Antibody variants against a gamma-glutamylcyclotransferase AIG2-like protein

The target is the gamma-glutamylcyclotransferase AIG2-like domain-containing protein from Candidatus Pelagibacterales.

Target sequence: MDKLFVYGTLMPNNKNFFILKNILGNWQKAFTFGSVKKIRLEKDFEYDAIIPNSKVDKINGYLLTSFSLKYLWKKLDCYEGKHYQRVITDVYLKNNQKTKAYIYSLKISEL

Starting antibody Fv, its heavy (HC) and light (LC) chains each numbered sequentially: VH: QVQLVQSGAEVKKPGASVKVSCKASGYTFTTDSSHWVRQAPGQGLEWMGWIIPDDGPTNYAQKVQGRVTMTADTSTSTAYMDLRSLRSDDTAVYYCARRDLWDAKEVWGQGTTVTVSS VL: DIVMTQTPLSLSVTPGQPASISCKSSQSQDDEDVVMTIYWYLQKPGQPPQLLIYEETKRASGVPDRFSGSGSGTDFTLKISRVEAEDVGIYYCMQKHNNTMTFGQGTKVEIK

In silico complex, binder last:
Amino acid sequence: MDKLFVYGTLMPNNKNFFILKNILGNWQKAFTFGSVKKIRLEKDFEYDAIIPNSKVDKINGYLLTSFSLKYLWKKLDCYEGKHYQRVITDVYLKNNQKTKAYIYSLKISEL
Amino acid sequence: QVQLVQSGAEVKKPGASVKVSCKASGYTFTTDSSHWVRQAPGQGLEWMGWIIPDDGPTNYAQKVQGRVTMTADTSTSTAYMDLRSLRSDDTAVYYCARRDLWDAKEVWGQGTTVTVSS
Amino acid sequence: DIVMTQTPLSLSVTPGQPASISCKSSQSQDDEDVVMTIYWYLQKPGQPPQLLIYEETKRASGVPDRFSGSGSGTDFTLKISRVEAEDVGIYYCMQKHNNTMTFGQGTKVEIK
């Protein structure tokens, strides 16, 4: 069963969360480690982005576990656009459990 | 155009089982969740559970947990709801509904009347 | 168990006048769940239910703009700006919470 760590604009209560609201799945508060930068893309919108090769800070978010994710990866990859890549990282839960999940992080290429 | 066509009305005795079918026609299939909702005479809607086809997960309402099994056959585009150990208060119209995974499009079947009487 | 409470249970409206239906969710003691989605349905006489509003405020395809949803937290509202004869039926709110769906008890809307 696939897992996605959600941060930034895809977090619950954020404006873009609607993309994930219809998915049948389980949501848990979670965190991972990395560096977060605020990135300004075209039209002066500011986004959170995780730098994939740095594990400096605790980054709070949510873990989505869902059977349906396997059917949605192409649409989600297209939605996240050209600046983000989907990678696997370690994600930690409140009860000291650790799991692997996908995350959308900043592409190594500059933009 | 998507349609959901359900099996016909059934009359059952207490303690028996019923299996209601829900066949989809059109271009809608395998990745959509199938939901089952029942409505007793003169009463409101009661959600019974859902299934994601092709060996996907199920989730059942607590009131029917242990008595219900939902299955799906993607080769025939048909969902099934099997309710066992029937009681008179299981008398209801049983609806199937399909939900799109990405958007909120929903289609409902015409309903199947199940009557449980001694 | 989560309970969805609708008020009023019955509503008689003069054609062309507005209508408002309220739906309140009971609260979970475990507030890990920030993913609660509210839906509104209309069941016209002799028909299966049809979706009107999803995600608290969004109209389903083909639903007239006289229907609007609002609310947050535990309190949600469906409004009909001008009730028409075709709007007669029973309205249900439904909460999706942790993959479990719970309907309200319904609000019957009739024309005076």
């Amino acid at each position: 069963m696939d897992k996605l760590f959600v941060y930034g604009t895809l977090m619950p209560n954020n404006k873009n969360f609607f993309i994930l609201k219809n998915i049948l799945g389980n949501w848990q508060k979670a965190f991972t480690f990395g560096s977060v930068k605020k990135i300004r893309l075209e039209k002066d919108f500011e986004y959170d982005a995780i730098i994939p090769n740095s594990k400096v800070d605790k980054i709070n978010g949510y873990l989505l576990t869902s059977f349906s994710l396997k059917y949605l990866w192409k649409k989600l990859d297209c939605y996240e656009g050209k600046h983000y890549q989907r990678v696997i990282t370690d994600v930690y839960l409140k009860n000291n459990q650790k799991t692997k999940a996908y995350i959308y992080s900043l592409k190594i290429s500059e933009l | 155009q998507v349609q959901l066509v359900q099996s016909g009305a059934e009359v059952k005795k207490p303690g028996a089982s019923v299996k209601v079918s829900c066949k989809a026609s059109g271009y809608t299939f395998t990745t959509d969740s199938s939901h089952w909702v029942r409505q007793a005479p003169g009463q409101g809607l009661e959600w019974m559970g859902w299934i994601i086809p092709d060996d996907g997960p199920t989730n059942y309402a607590q009131k029917v947990q242990g008595r219900v099994t939902m299955t799906a056959d993607t080769s025939t585009s048909t969902a099934y709801m099997d309710l066992r150990s029937l009681r008179s208060d299981d008398t209801a119209v049983y609806y199937c509904a399909r939900r799109d995974l990405w958007d909120a499009k929903e289609v409902w079947g015409q309903g199947t009347t199940v009557t449980v009487s001694s | 168990d989560i309970v969805m409470t609708q008020t009023p249970l019955s509503l008689s409206v003069t054609p062309g006048q507005p209508a408002s239906i309220s739906c309140k969710s009971s609260q979970s003691q475990d507030d890990e769940d920030v993913v609660m989605t509210i839906y509104w349905y209309l069941q016209k006489p002799g028909q299966p239910p049809q979706l009107l509003i999803y995600e608290e405020t969004k109209r389903a395809s083909g639903v007239p703009d006289r229907f609007s949803g609002s609310g947050s937290g535990t309190d949600f509202t469906l409004k009909i700006s001008r009730v028409e004869a075709e709007d007669v039926g029973i309205y249900y709110c439904m909460q999706k919470h942790n993959n479990t769906m719970t309907f309200g008890q319904g609000t019957k809307v009739e024309i005076k």

All structures and outcomes here are computed predictions rather than measurements.

1. In the starting template, HC Thr31 rests against target Tyr71, LC Lys96 hydrogen-bonds to the backbone of target Lys21 and Ile23, and LC Asn98 has no stable contact. How would you rate HC p.Thr31Lys with LC p.Lys96Gln and p.Asn98Tyr for binding? Result: Harmful, most likely. The variant cannot be placed reliably on the target. Losing the lysine's hydrogen bonds may contribute, but no single mutation can be blamed.

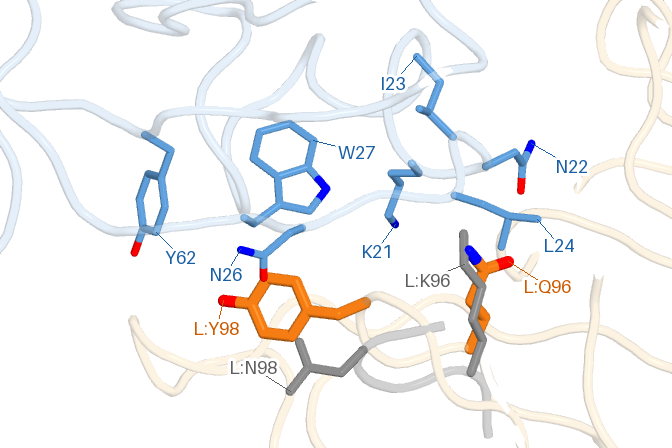
LC p.Lys96Gln and p.Asn98Tyr (old side chains gray, new orange) with target Lys21, Ile23, Asn26 and Trp27 (blue). Each close-up shows one of several predicted models, with close polar atoms joined by dashes; only those that persist from model to model count as bonds in the text.

2. LC Met36 and Met101 graze target Lys21 and Leu24, respectively, while LC Lys96 bonds to the target backbone. Does combining LC p.Met36Leu, p.Lys96Glu and p.Met101Tyr raise binding? Result: It doesn't; it lowers predicted binding. No dependable pose emerges. Glutamate cannot donate hydrogen bonds to backbone carbonyls as lysine can, though the other mutations may also matter.

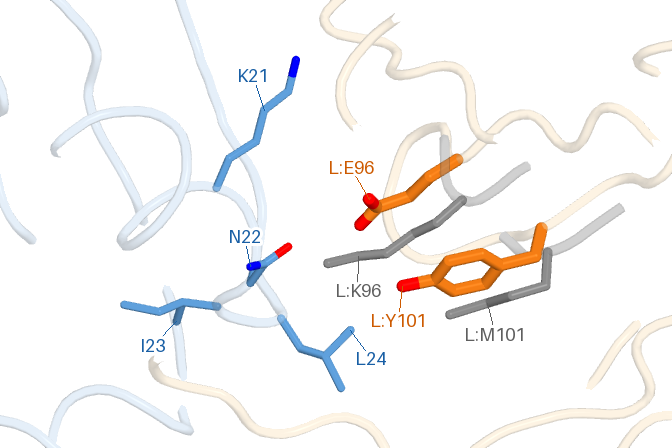
LC p.Lys96Glu and p.Met101Tyr with target Lys21 through Leu24.

3. LC p.Lys96Phe alone replaces the lysine bonded to target Lys21 and Ile23. Is this variant expected to keep, gain or lose binding? Result: Likely to lose binding. Its contacts are uncertain, but the rigid ring may fit too poorly to repay the lost hydrogen bonds.

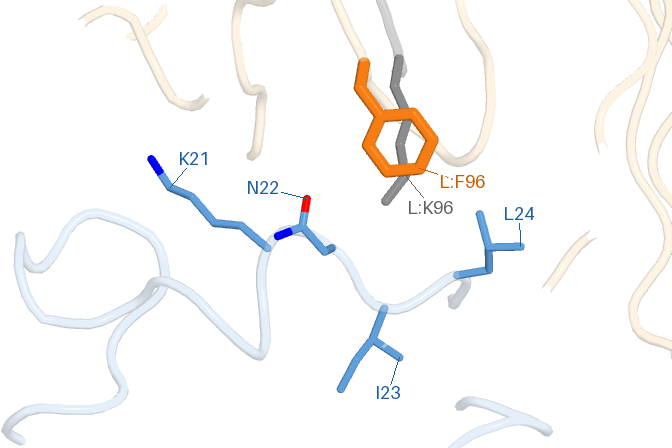
LC p.Lys96Phe with target Lys21 through Leu24.

4. HC Leu101 lies against target Ser68. Judge HC p.Leu101Phe: does binding drop? Result: Yes, it is predicted to drop. The variant finds no clear placement, possibly because an aromatic ring is too bulky here.

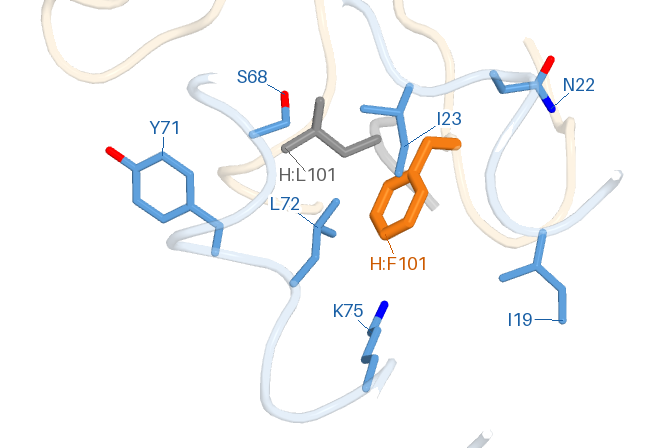
HC p.Leu101Phe with target Ser68, Tyr71 and Leu72.

5. LC Asn99 touches target Gly25 and hydrogen-bonds to its backbone. How would you rate LC p.Asn99Gly? Result: Harmful, most likely. The binding geometry is unresolved. Glycine removes the side-chain amide and may also loosen the antibody loop.

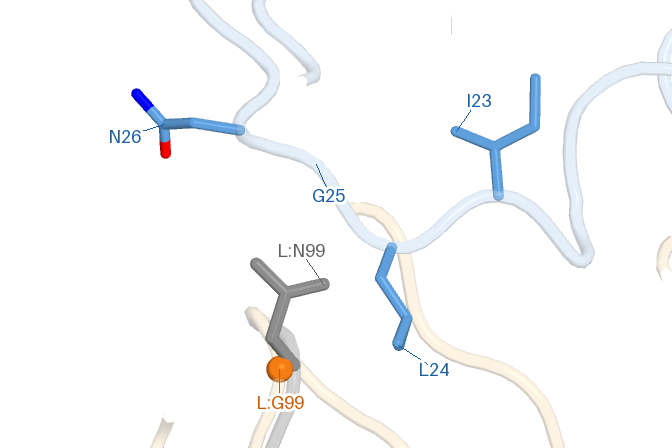
LC p.Asn99Gly, overlaid on the template's pose, with target Ile23 through Asn26.

6. HC Thr31 contacts target Tyr71, HC Leu101 meets target Ser68, and LC Val35 lies against target Phe17 and Trp27. Do HC p.Thr31Ile, HC p.Leu101Ile and LC p.Val35Leu together raise binding? Result: They don't; they lower predicted binding. Altered side-chain branching may spoil the fit, but without a trustworthy pose the cause stays open.

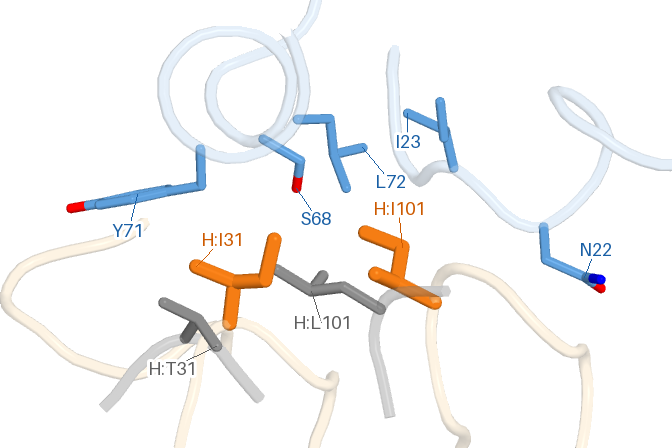
HC p.Leu101Ile and p.Thr31Ile with target Ser68, Tyr71 and Leu72.

7. HC Trp102, in CDR-H3, sits among the target's helical residues Ile19, Leu72, Lys75 and Leu76. Is HC p.Trp102Met expected to keep, gain or lose binding? Result: Likely to gain binding, and this variant becomes the template. Methionine keeps those partners. HC Asp103 gains a salt bridge to target Lys75 and LC Asn98 meets target Asn26, although HC Ile52 leaves target Leu24. A slimmer, flexible side chain may let the loop settle better into this largely hydrophobic patch.

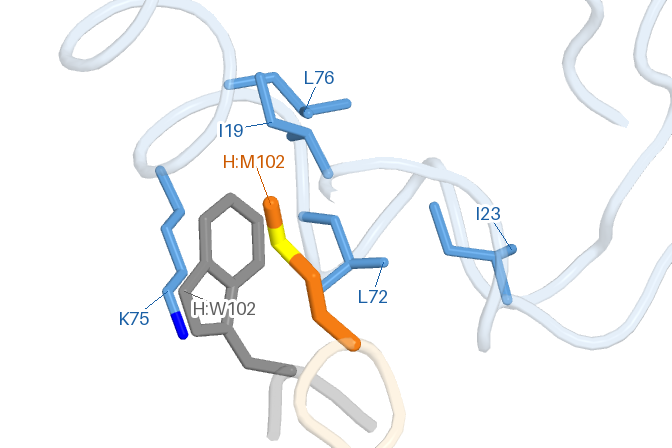
HC p.Trp102Met with target Ile19, Leu72, Lys75 and Leu76.

8. LC Lys96, in CDR-L3, still bonds to the backbone of target Lys21 and Ile23 and now touches target Asn22. Judge LC p.Lys96Leu: does binding drop? Result: No, predicted binding climbs, and the mutation joins the template. Leucine nestles against target Asn22 and Leu24, and HC His35 also reaches that Leu24. Compact nonpolar packing seems to outweigh the lost hydrogen bonds. Leucine may fit where phenylalanine or polar replacements do not, although those variants also have tryptophan at HC 102.

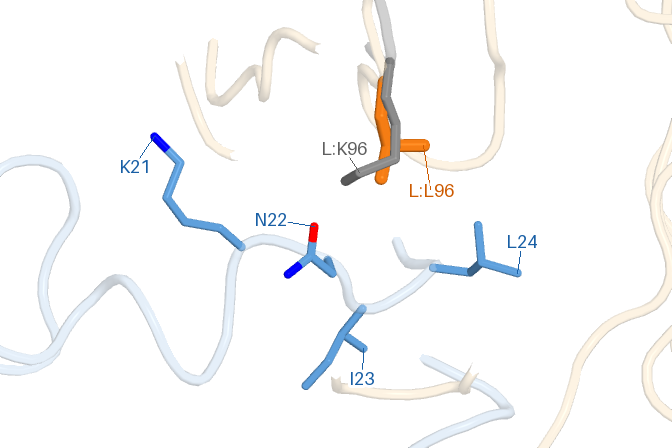
LC p.Lys96Leu with target Lys21 through Leu24.

9. HC Asp54 has no lasting contact, LC Val35 now touches target Trp27 and Tyr62, and LC Asn98 meets target Asn26 and bonds to the Trp27 backbone. How would you rate HC p.Asp54Arg with LC p.Val35Ile and p.Asn98Gln? Result: Beneficial, most likely, and all three enter the template. The arginine lies against target Tyr71, which HC Asp55 now also touches and hydrogen-bonds to. The isoleucine adds target Phe17, the glutamine adds packing against target Trp27, and LC Glu55 reaches target Asn22. Longer side chains plausibly cover the aromatic residues better, but the credit belongs to the set.

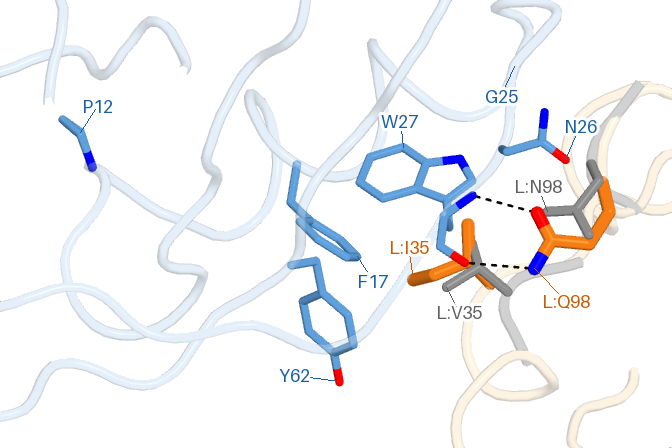
LC p.Val35Ile and p.Asn98Gln with target Phe17, Asn26, Trp27 and Tyr62.

10. LC Gln98 contacts target Asn26 and Trp27 and bonds to the latter's backbone. Does LC p.Gln98Asn raise binding? Result: It doesn't; predicted binding is about flat, so the template keeps glutamine. Asparagine gives up the packing against target Trp27 but retains the other contacts, while LC Glu55 picks up target Phe18. The previous gain therefore probably owes more to the other two mutations.

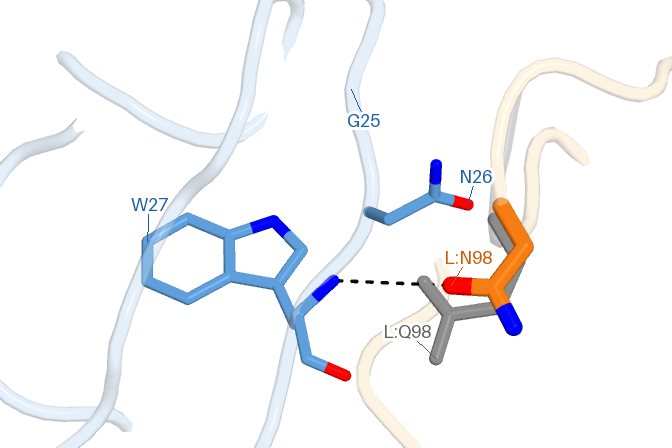
LC p.Gln98Asn with target Gly25, Asn26 and Trp27.

11. HC Arg99 only brushes target Asn22 and Leu24. Is HC p.Arg99Asn expected to keep, gain or lose binding? Result: Likely to lose binding, by a large margin. Asparagine makes no stable contact. Packing disappears between HC Ile52 and target Phe67, HC Asp55 and target Tyr71, and HC Leu101 and target Ser68. New contacts from HC Leu101 to target Ile23 and LC Glu55 to target Phe18 do not compensate. The arginine's own contacts cannot explain such a loss; it may brace the surrounding loops.

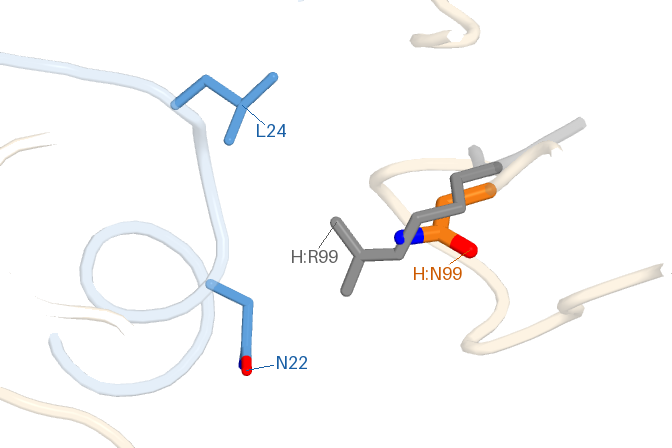
HC p.Arg99Asn with target Asn22 and Leu24.

12. HC Asp103 forms a salt bridge with target Lys75. Judge HC p.Asp103Tyr: does binding drop? Result: Yes, it is predicted to drop. Tyrosine hydrogen-bonds to target Tyr79 instead. LC Glu32 gains a salt bridge to target Lys94, but HC Ile52 loses target Phe67 and HC Leu101 loses target Tyr71. The original charge pair probably anchors CDR-H3 better than the new hydrogen bond.

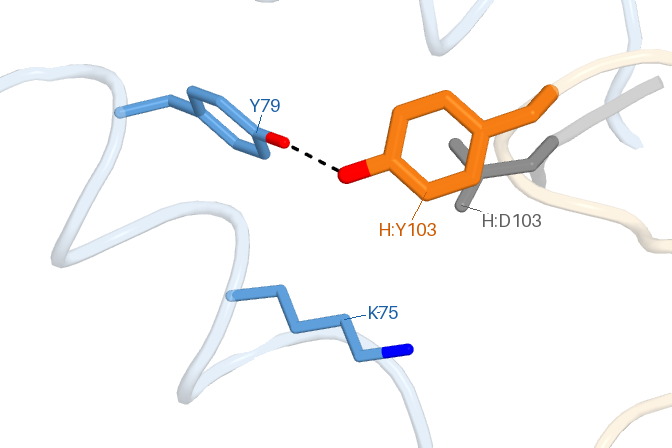
HC p.Asp103Tyr with target Lys75 and Tyr79.

13. HC Pro57 rests on target Phe67, LC Met36 skims target Lys21, and LC Gln98 engages target Asn26 and Trp27. How would you rate HC p.Pro57Val with LC p.Met36Phe and p.Gln98Asn? Result: Neutral, most likely, and the template stands. Valine keeps the contact with target Phe67, phenylalanine remains peripheral, and asparagine retains only target Asn26. These positions appear tolerant, though opposing effects could cancel.

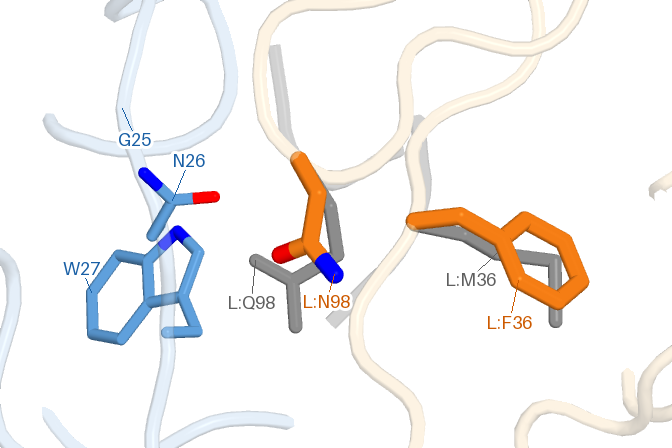
LC p.Gln98Asn and p.Met36Phe with target Gly25, Asn26 and Trp27.

14. HC Ile52 touches target Phe67, and HC Arg54 touches target Tyr71. HC Met102 contacts target Ile19, Leu72, Lys75, Leu76 and Tyr79, while its backbone bonds to target Asn22. Does combining HC p.Ile52Ser, p.Arg54Phe and p.Met102Trp raise binding? Result: It doesn't; it lowers predicted binding sharply. No reliable pose remains. A penalty for tryptophan would agree with variant 7, but the two CDR-H2 mutations may also disturb packing.

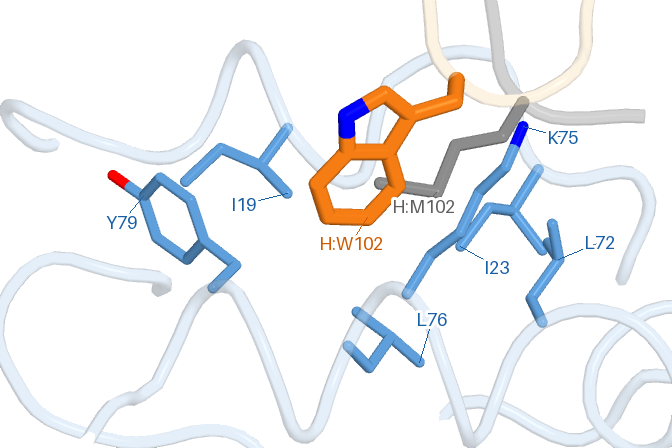
HC p.Met102Trp with target Ile19, Leu72, Lys75, Leu76 and Tyr79.

The best design overall is variant 9, carrying HC p.Asp54Arg and p.Trp102Met with LC p.Val35Ile, p.Lys96Leu and p.Asn98Gln. It ranks far above the start, and its interface is predicted with confidence.

Final sequence: VH: QVQLVQSGAEVKKPGASVKVSCKASGYTFTTDSSHWVRQAPGQGLEWMGWIIPRDGPTNYAQKVQGRVTMTADTSTSTAYMDLRSLRSDDTAVYYCARRDLMDAKEVWGQGTTVTVSS VL: DIVMTQTPLSLSVTPGQPASISCKSSQSQDDEDVIMTIYWYLQKPGQPPQLLIYEETKRASGVPDRFSGSGSGTDFTLKISRVEAEDVGIYYCMQLHQNTMTFGQGTKVEIK

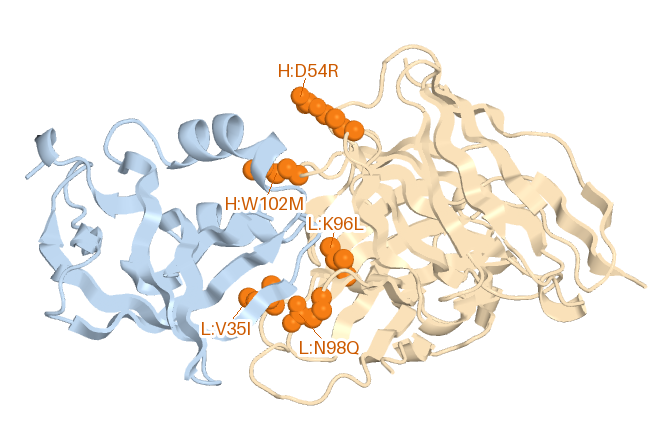
The final complex, with the target pale blue, the antibody pale orange and side chains differing from the start as orange spheres.

Against the target's helices, the predictions favor flexible, nonpolar methionine at HC 102, flanked by leucine at HC 101 and an acidic HC 103 paired with target Lys75. Nearby, HC Ile52 and Pro57 cover target Phe67, while HC Arg54 and Asp55 engage target Tyr71, although the arginine's contribution is never isolated.

Along target Asn22 to Gly25, they favor compact leucine at LC 96 and hydrogen-bonding asparagine at LC 99, with HC His35 and Trp50 against target Leu24. Aliphatic LC Ile35 meets target Phe17, Trp27 and Tyr62, acidic LC Glu56 pairs with target Lys21, and either glutamine or asparagine serves at LC 98.

They also favor retaining HC Arg99 despite its slight contact, and avoiding glycine at LC 99 and the bulky aromatic residues tried at LC 96 and HC 101, 102 and 103.